A site that mixes exposed hydrocarbon, positive charge and bare backbone asks a binder for several kinds of chemistry at once. On the RiboL-PSP-HEPN domain-containing protein from Sphingomonadaceae, helices presented nonpolar side chains among arginines and lysines, while an adjoining loop offered peptide groups for hydrogen bonding. The binder was a 75-residue minibinder. All structures and effects described here came from computation, and none was measured in the laboratory.

Target sequence: MTRDDVLAATGEAVVAAQQLADHVERLRGSMDRALPTTGDAIVRWRDEERERPHALLRMFDRLYDLTSRKLFRGLLFLSGKTIAGLSAQNQFRRVEALGGIASAERWIELAATRNVLAHDDPTRPVEQAARANLAWREFIDLIAGTRQTISLLRTEGLIS

Starting binder sequence: GYDELLRELEAFKRIVDAGAGDEEIIRRAVALLSEISAHKQSDLSLRLFDIVRARLGSEAVDIVVFHSDYDNDDD

Predicted starting complex, target first:
């Protein structure tokens, strides 16, 4: 595994993250009339509608991990910045300083959101509704940060 | 556990000291770092970094981190 392998893997992650962000934006938009919801309302949803909250939570986790682990690490490495030994929060601050995200503090909040969403229990409608509402609301800034990092990687010529 | 990971780390060091090639060192380090991270043994991660850095330099350590499931700190 070499510097060229990191470059190639970052380029692949950009394509994947762009596609996932576009998909999530469409899914989020399809739920605009249904969200925010309540535990009482969500138990009355049709079977197809009940699957959407699970998809939303999974896509939040996937987009967050893809962005924070591949795009940020790729940006830092390809910009000549150290990764090893740097805390996640300090990585976010360096990504902000490079122009990859608008606010490291906001990204730290997104990290906390992802941890809350990881405790999804589909047998608890009130909690399911709350997590769906949270993910739906927080996706706006997750998508924006992902797209900003992708834009920086491309415009700075750091990937092909 | 910890003792098993420590033995794997010591075996890794022996392979490096025996003159393993750069690609083999990095590949083994990525796998081992992912395993160490899964068991939250951060002191072993630092030792792994020292072994890789001493032989291949700091850029190689960052390549290993990039390709691994390593979590620099827990959220």
């Amino acid at each position: 595994m070499t510097r060229d392998d990191v470059l190639a893997a970052t380029g692949e992650a950009v394509v994947a993250a762009q596609q996932l962000a576009d998909h999530v934006e469409r899914l989020r938009g399809s739920m605009d009339r249904a969200l925010p919801t309540t535990g009482d309302a969500i138990v009355r949803w049709r079977d197809e509608e009940r699957e959407r909250p699970h998809a939303l939570l999974r896509m939040f986790d996937r987009l967050y991990d893809l962005t924070s682990r591949k795009l940020f690490r790729g940006l830092l490495f390809l910009s000549g910045k150290t990764i090893a030994g740097l805390s996640a929060q300090n990585q976010f601050r360096r990504v902000e300083a490079l122009g990859g995200i608008a606010s490291a503090e906001r990204w730290i909040e997104l990290a906390a959101t992802r941890n809350v969403l990881a405790h999804d229990d589909p047998t608890r409608p009130v909690e399911q509704a709350a997590r769906a509402n949270l993910a739906w609301r927080e996706f706006i800034d997750l998508i924006a940060g992902t797209r900003q990092t992708i834009s920086l990687l491309r415009t700075e010529g750091l990937i092909s | 556990g910890y003792d098993e990971l420590l033995r794997e780390l010591e075996a890794f060091k022996r392979i490096v000291d025996a003159g393993a090639g750069d690609e083999e060192i990095i590949r083994r380090a990525v796998a081992l770092l992912s395993e160490i991270s899964a068991h939250k043994q951060s002191d072993l991660s630092l030792r792994l970094f020292d072994i890789v850095r001493a032989r291949l330099g700091s850029e190689a350590v960052d390549i290993v981190v990039f390709h691994s499931d390593y979590d620099n700190d827990d959220d």

## Round 1: position 63

Consider arginine in place of Ile63, which was predicted to worsen binding greatly. On the binder's fourth helix, isoleucine had rested against the target's Met1, Thr2, Val6 and Phe77. The variant could not be placed reliably, probably because this largely nonpolar patch could not compensate for burying a charge.

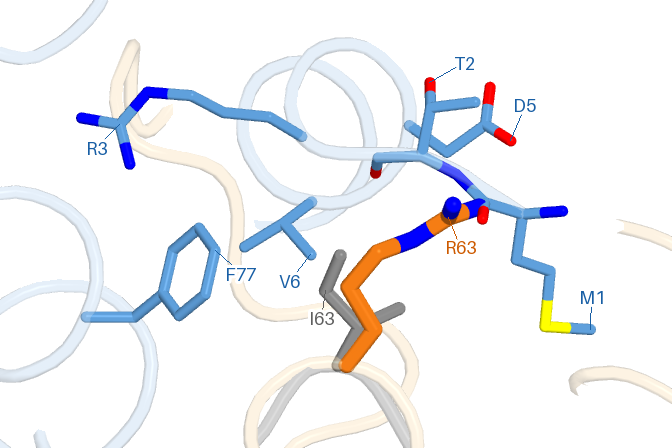
Arginine in place of Ile63, laid onto the earlier pose near target Met1, Val6 and Phe77, with the old side chain gray, the new one orange and target residues blue. In every panel, a dashed line is a polar contact in that particular model; some don't hold up in repeat predictions, and the text doesn't count them.

## Round 2: positions 23 and 75

Per the calculation, arginine in place of Glu23 with glutamate in place of Asp75 appeared neutral. Glu23, on the second helix, had grazed the target's Met1, and arginine only brushed that residue, Thr2 and Asp5. Neither acid at the binder's tip found a lasting partner. Neither mutation was kept.

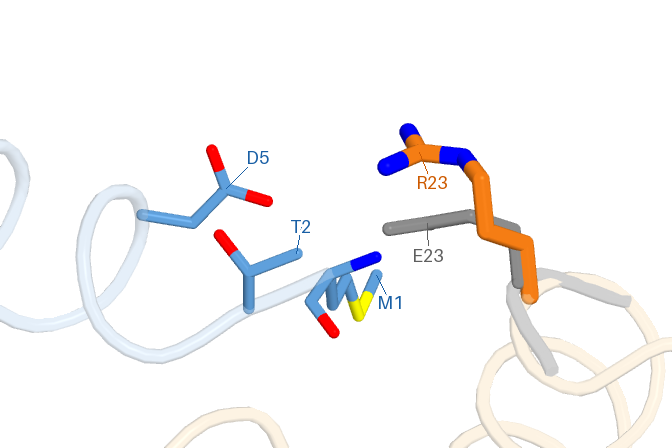
Arginine in place of Glu23, near target Met1, Thr2 and Asp5.

## Round 3: position 75

According to the prediction, the variant with serine in place of Asp75 bound about as well as the best design so far. Serine, like aspartate, held no steady contact. The binder's Asn72 gained a hydrogen bond to target Arg73 without evident benefit, and the starting design stayed.

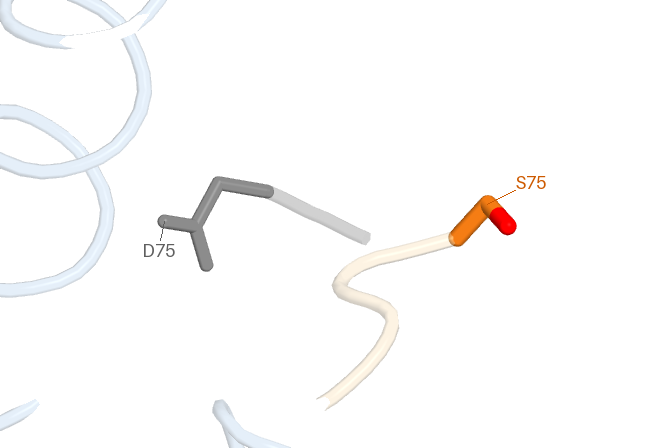
Serine in place of Asp75, with the old binder laid onto the new pose and no target residue close enough to draw.

## Round 4: positions 49, 66 and 70

The computed expectation was that asparagine in place of Phe49, methionine in place of Phe66 and arginine in place of Tyr70 weakened binding severely. Phe66 had lain against the target's Val6, Ala9, Arg73 and Gly74, Phe49 against its Ala84, and the Tyr70 backbone had bonded to its Arg73. No dependable complex emerged. Losing the well-surrounded Phe66 ring was a plausible cause, though the mutations were not separated.

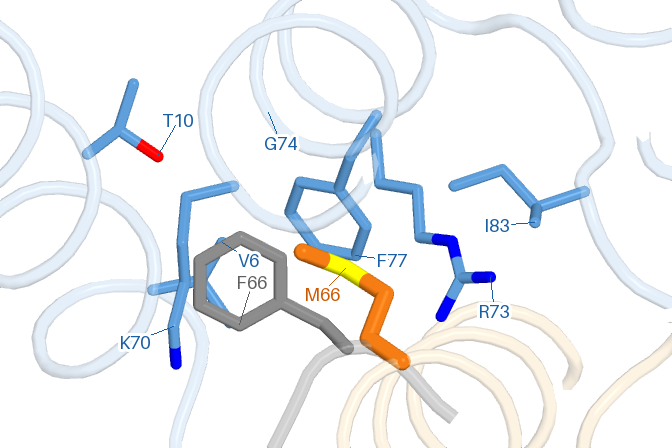
Methionine in place of Phe66, among target Val6, Lys70, Arg73, Gly74 and Phe77.

## Round 5: positions 26, 62 and 72

As for tyrosine in place of Ile26, asparagine in place of Asp62 and arginine in place of Asn72, the binder ended up with poorer predicted binding. Position 26 still touched target Met1. Asn62 kept the hydrogen bonds to the backbone of target Ile83 and Ala84 but no longer fitted against Thr82 and Ile83. Position 72 exchanged a backbone partner, target Leu86, for Gly85 and Ala88. A looser grip on this loop may have been responsible.

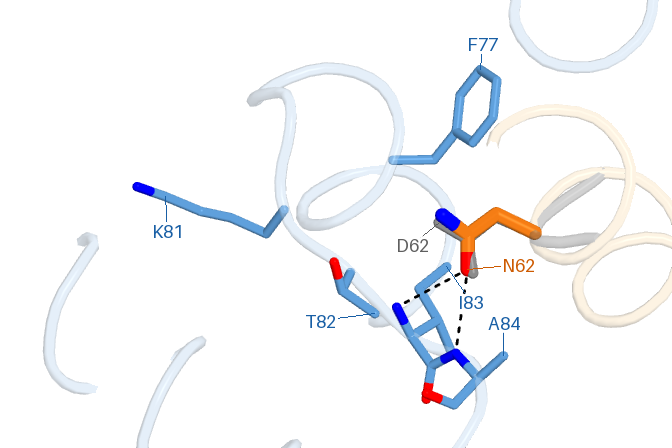
Asparagine in place of Asp62, beside target Phe77, Thr82, Ile83 and Ala84.

## Round 6: positions 62 and 73

Consider serine in place of Asp62 with threonine in place of Asp73, a pair that sharply worsened modelled binding. Both aspartates had hydrogen-bonded to target backbone, Asp62 at Ile83 and Ala84, and Asp73 at Ala88. The variant had no trustworthy placement. Carboxylates are strong acceptors for backbone NH groups, and hydroxyls were presumably poor substitutes at one or both positions.

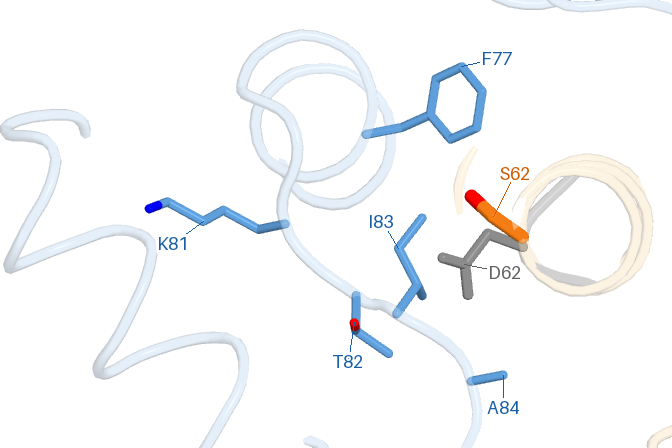
Serine in place of Asp62, laid onto the earlier pose beside target Phe77, Thr82, Ile83 and Ala84.

## Round 7: positions 42 and 70

Per the model, arginine in place of Ser42 with glutamine in place of Tyr70 appeared to boost binding. Where serine had made no steady contact, arginine just reached target Gly85 from the third helix. Gln70 preserved the backbone bond to target Arg73. Nearby, the binder's Asn72 gained contact with target Ala88 and a hydrogen bond to Gln91, so the benefit may have been indirect. Both mutations were carried forward.

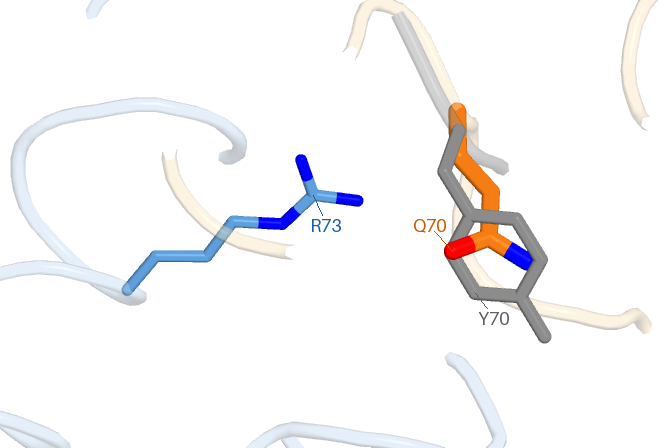
Glutamine in place of Tyr70, beside target Arg73.

## Round 8: positions 62 and 66

According to the prediction, the variant with glutamate in place of Asp62 and alanine in place of Phe66 bound far worse than the best design so far. Its position on the target was unresolved. An extra methylene could have pushed the carboxylate out of register with target Ile83 and Ala84, while alanine would leave most of the ring's space by target Val6 empty. Either might have sufficed.

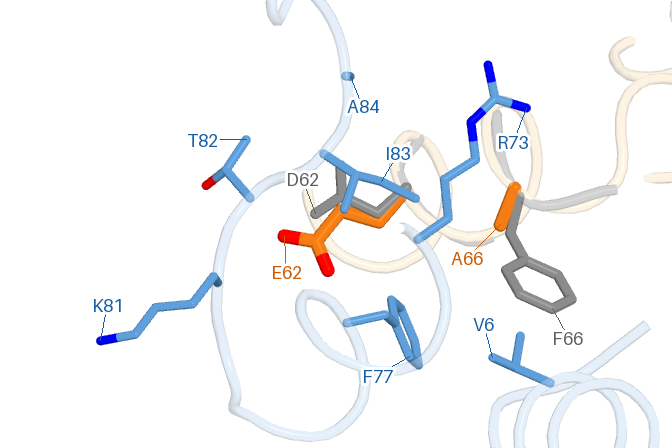
Alanine in place of Phe66 and glutamate in place of Asp62, laid onto the earlier pose near target Val6, Arg73, Phe77 and Ile83.

## Round 9: positions 67 and 70

The model's estimate was that methionine in place of His67 with tyrosine in place of Gln70 left binding essentially unchanged. Methionine added target Val6 to histidine's contacts with Met1 and Asp5, and position 70 kept its backbone bond to target Arg73. Hydrogen bonds from binder Asn72 to target Gln91 and from binder Asp75 to target Ser87 disappeared, perhaps offsetting the added packing. The pair was set aside.

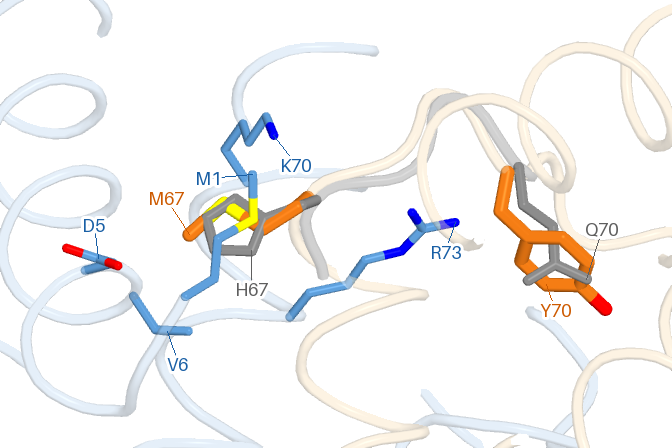
Methionine in place of His67 and tyrosine in place of Gln70, with target Met1, Asp5, Val6 and Arg73.

## Round 10: positions 61, 65 and 67

As for alanine in place of both Val61 and Val65, with methionine in place of His67, the binder ended up binding better in the prediction. The alanines preserved the valines' contacts, position 61 skimming target Ala84 and position 65 meeting its Arg73, Ile83 and Ala84. Methionine again reached target Val6. Binder Phe49 gained target Gly85, although binder Asn72 lost its bond to Leu86. Smaller side chains may have let the helix settle while methionine covered more nonpolar surface. All three were retained.

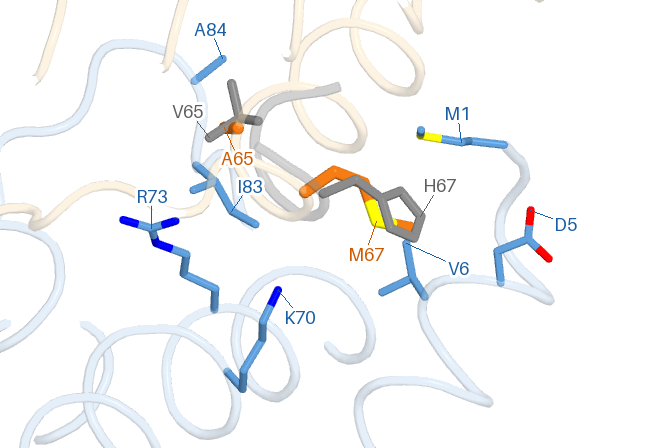
Methionine in place of His67 and alanine in place of Val65, with target Met1, Val6, Arg73, Ile83 and Ala84.

## Round 11: position 62

Consider lysine in place of Asp62, which made computed binding much worse. No credible arrangement of the complex was found. Aspartate had accepted hydrogen bonds from the backbone of target Ile83 and Ala84, something an ammonium group cannot do. This lone mutation showed the position's sensitivity, though length and reversed charge could both have contributed.

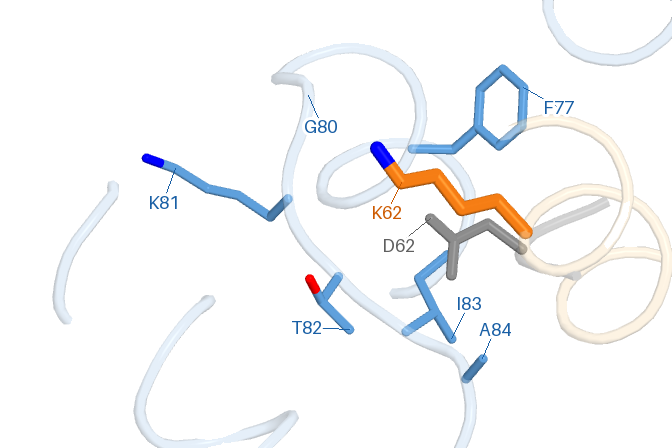
Lysine in place of Asp62, near target Phe77, Lys81, Thr82, Ile83 and Ala84.

## Round 12: position 70

Per the calculation, aspartate in place of Gln70 appeared to be neutral. A salt bridge with target Arg73 replaced glutamine's backbone bonds to Arg69 and Arg73. The binder's Asp69 also lost its bond to target Arg69, and its Asp75 left target Ser87. The ion pair apparently did no more than repay these losses, and glutamine stayed.

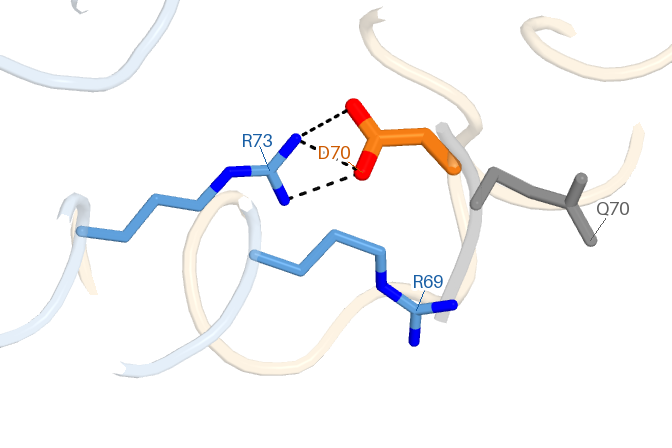
Aspartate in place of Gln70, with target Arg69 and Arg73.

## Round 13: positions 42 and 49

According to the prediction, the variant with leucine in place of Arg42 and valine in place of Phe49 bound much like the best design so far. Leucine gave up the hydrogen bond that arginine by then made to the backbone of target Gly85, and valine touched target Ala84 but not Gly85. Those contacts therefore seemed dispensable here. The variant was not adopted.

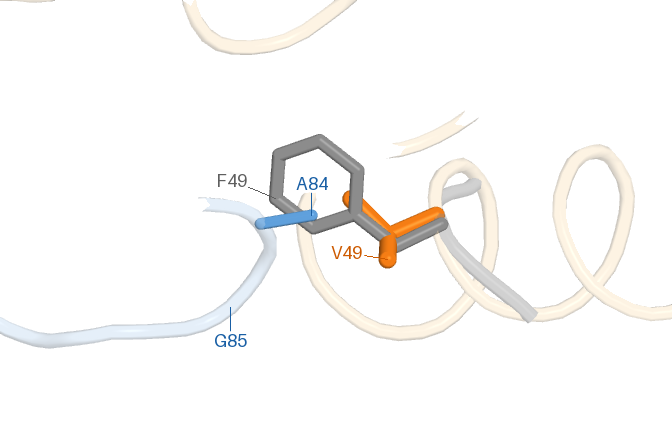
Valine in place of Phe49, beside target Ala84 and Gly85.

## Round 14: position 63

The computed expectation was that aspartate in place of Ile63 weakened binding greatly. Packing against target Met1, Thr2 and Phe77 gave way to a hydrogen bond with the Met1 backbone. The binder's Glu59 and Asp62 also parted from target Phe77, and its Ile26 from Met1. Charges of both signs had now fared badly, suggesting that this position needed hydrocarbon.

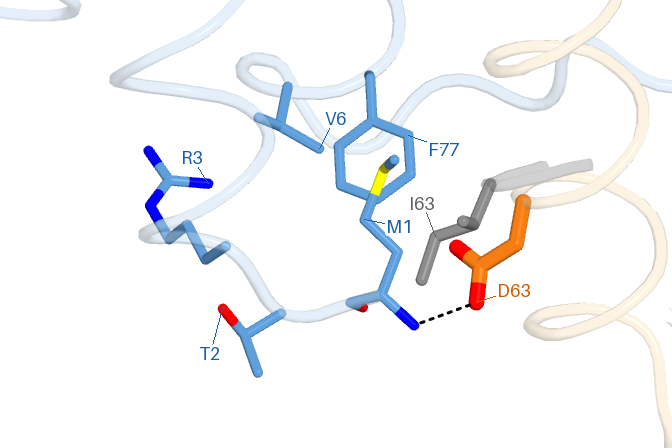
Aspartate in place of Ile63, among target Met1, Thr2, Val6 and Phe77.

## Round 15: positions 42, 61 and 70

As for aspartate in place of Arg42, leucine in place of Ala61 and phenylalanine in place of Gln70, modelled binding ended up worse. Position 42 lost its bond to target Gly85, and position 70 kept its backbone bond to target Arg73 but not Arg69. Leucine pressed on target Ala84, while binder Ala65 lost its hold on Arg73 and Ile83. Added bulk may have shifted the helix, and gains elsewhere, including a salt bridge from binder Asp69 to target Lys70, did not compensate.

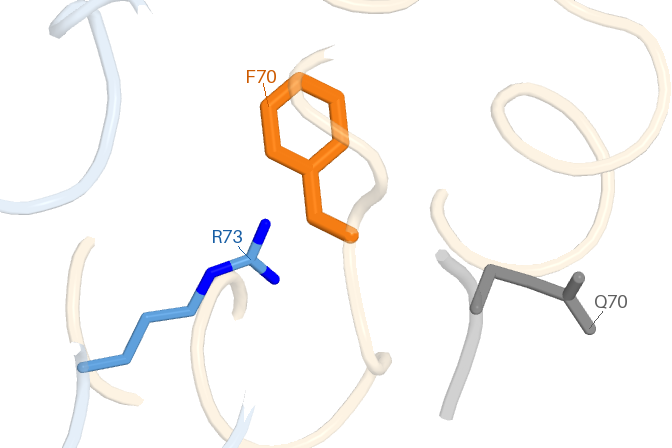
Phenylalanine in place of Gln70, beside target Arg73, with the old binder laid onto the new pose.

## Round 16: position 70

Consider tyrosine in place of Gln70, which was predicted to improve binding. Tyrosine gave up the backbone bond to target Arg69 but kept that to Arg73, lay against Arg73 and hydrogen-bonded to the backbone of target Gly85. A ring tipped with a hydroxyl seemed well suited to spanning helix and loop. Tyrosine had not made these extra contacts in earlier designs, so its value probably depended on its neighbours. The mutation was kept.

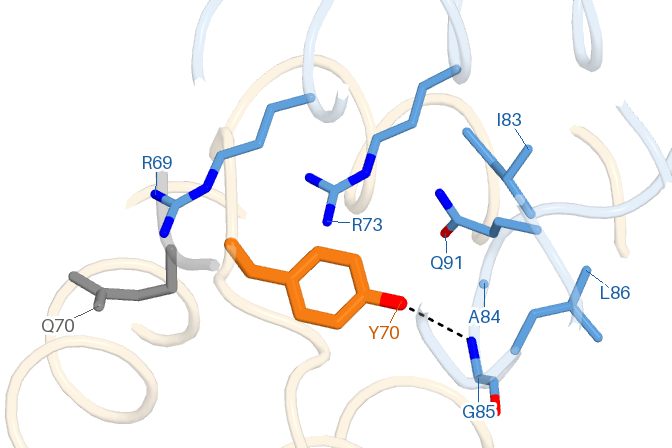
Tyrosine in place of Gln70, with target Arg69, Arg73, Gly85 and Leu86.

## Round 17: positions 49, 62 and 72

Per the model, valine in place of Phe49, serine in place of Asp62 and tryptophan in place of Asn72 appeared to compromise binding. Valine scarcely reached target Ala84. Serine bonded to target Thr82 and the Ile83 backbone but missed Ala84. Tryptophan lay along the loop, forfeiting asparagine's hydrogen bonds to target Arg73, Leu86 and Gln91. Since valine had been tolerated in round 13, the polar losses were the likelier cause.

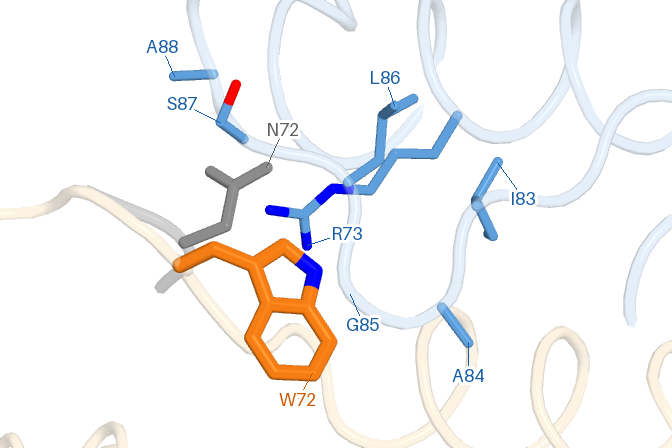
Tryptophan in place of Asn72, near target Arg73, Ala84, Gly85 and Leu86.

## Round 18: positions 49, 53 and 72

According to the prediction, the variant with tryptophan in place of Phe49, glutamine in place of Arg53 and histidine in place of Asn72 bound worse than the best design so far. Tryptophan preserved contact with target Ala84 and Gly85, but glutamine lost arginine's bond to the Ala84 backbone. Histidine traded asparagine's network for a main-chain bond with target Ala88. Either polar loss could have explained the decline.

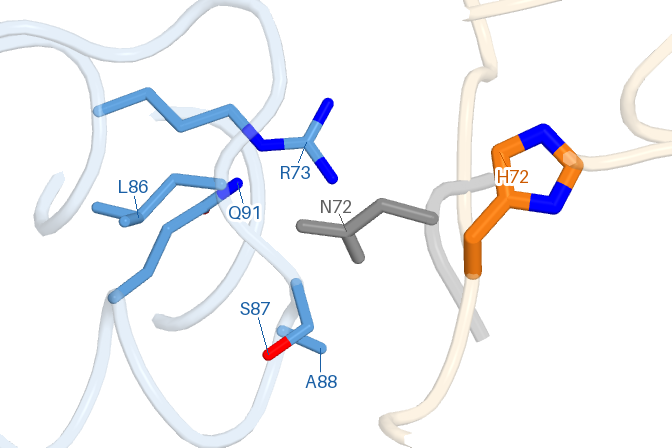
Histidine in place of Asn72, with target Arg73, Leu86, Ala88 and Gln91.

## What the site favored

The best design overall was that of round 16, with a confidently modelled interface and far better predicted binding than the start. It carried arginine in place of Ser42, alanine in place of Val61 and Val65, and methionine in place of His67, with position 70 back at tyrosine.

Final binder sequence: GYDELLRELEAFKRIVDAGAGDEEIIRRAVALLSEISAHKQRDLSLRLFDIVRARLGSEAADIVAFMSDYDNDDD

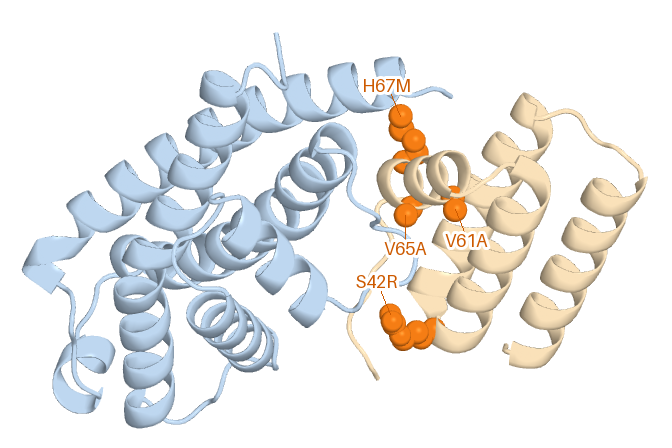
The final complex, with the target pale blue, the binder pale orange and side chains that differ from the start as orange spheres.

The predictions favored an interface carried by the binder's fourth helix and the tail after it. On the helix, they favored nonpolar side chains, Ile63, Phe66 and Met67, over the target's Met1, Val6, Ala9 and Phe77, together with a short carboxylate, Asp62, facing the backbone of target Ile83 and Ala84. Small residues at 61 and 65 were favored as a group with Met67, and Phe66 was only ever changed alongside other residues.

In the tail, the models favored Tyr70 bridging target Arg73 and Gly85 in this final setting, and apparently a compact amide, Asn72, bonding to target Arg73, Leu86 and Gln91. The binder's Asp71 paired with target Arg69 but was never varied. Binder positions 23 and 75, and to a degree 42 and 49, tolerated change. The predictions argued most clearly against a charge at 63 or lysine at 62 and, from combined mutations, against other replacements of Asp62, removal of the ring at 66, and bulkier residues at 61 or 72.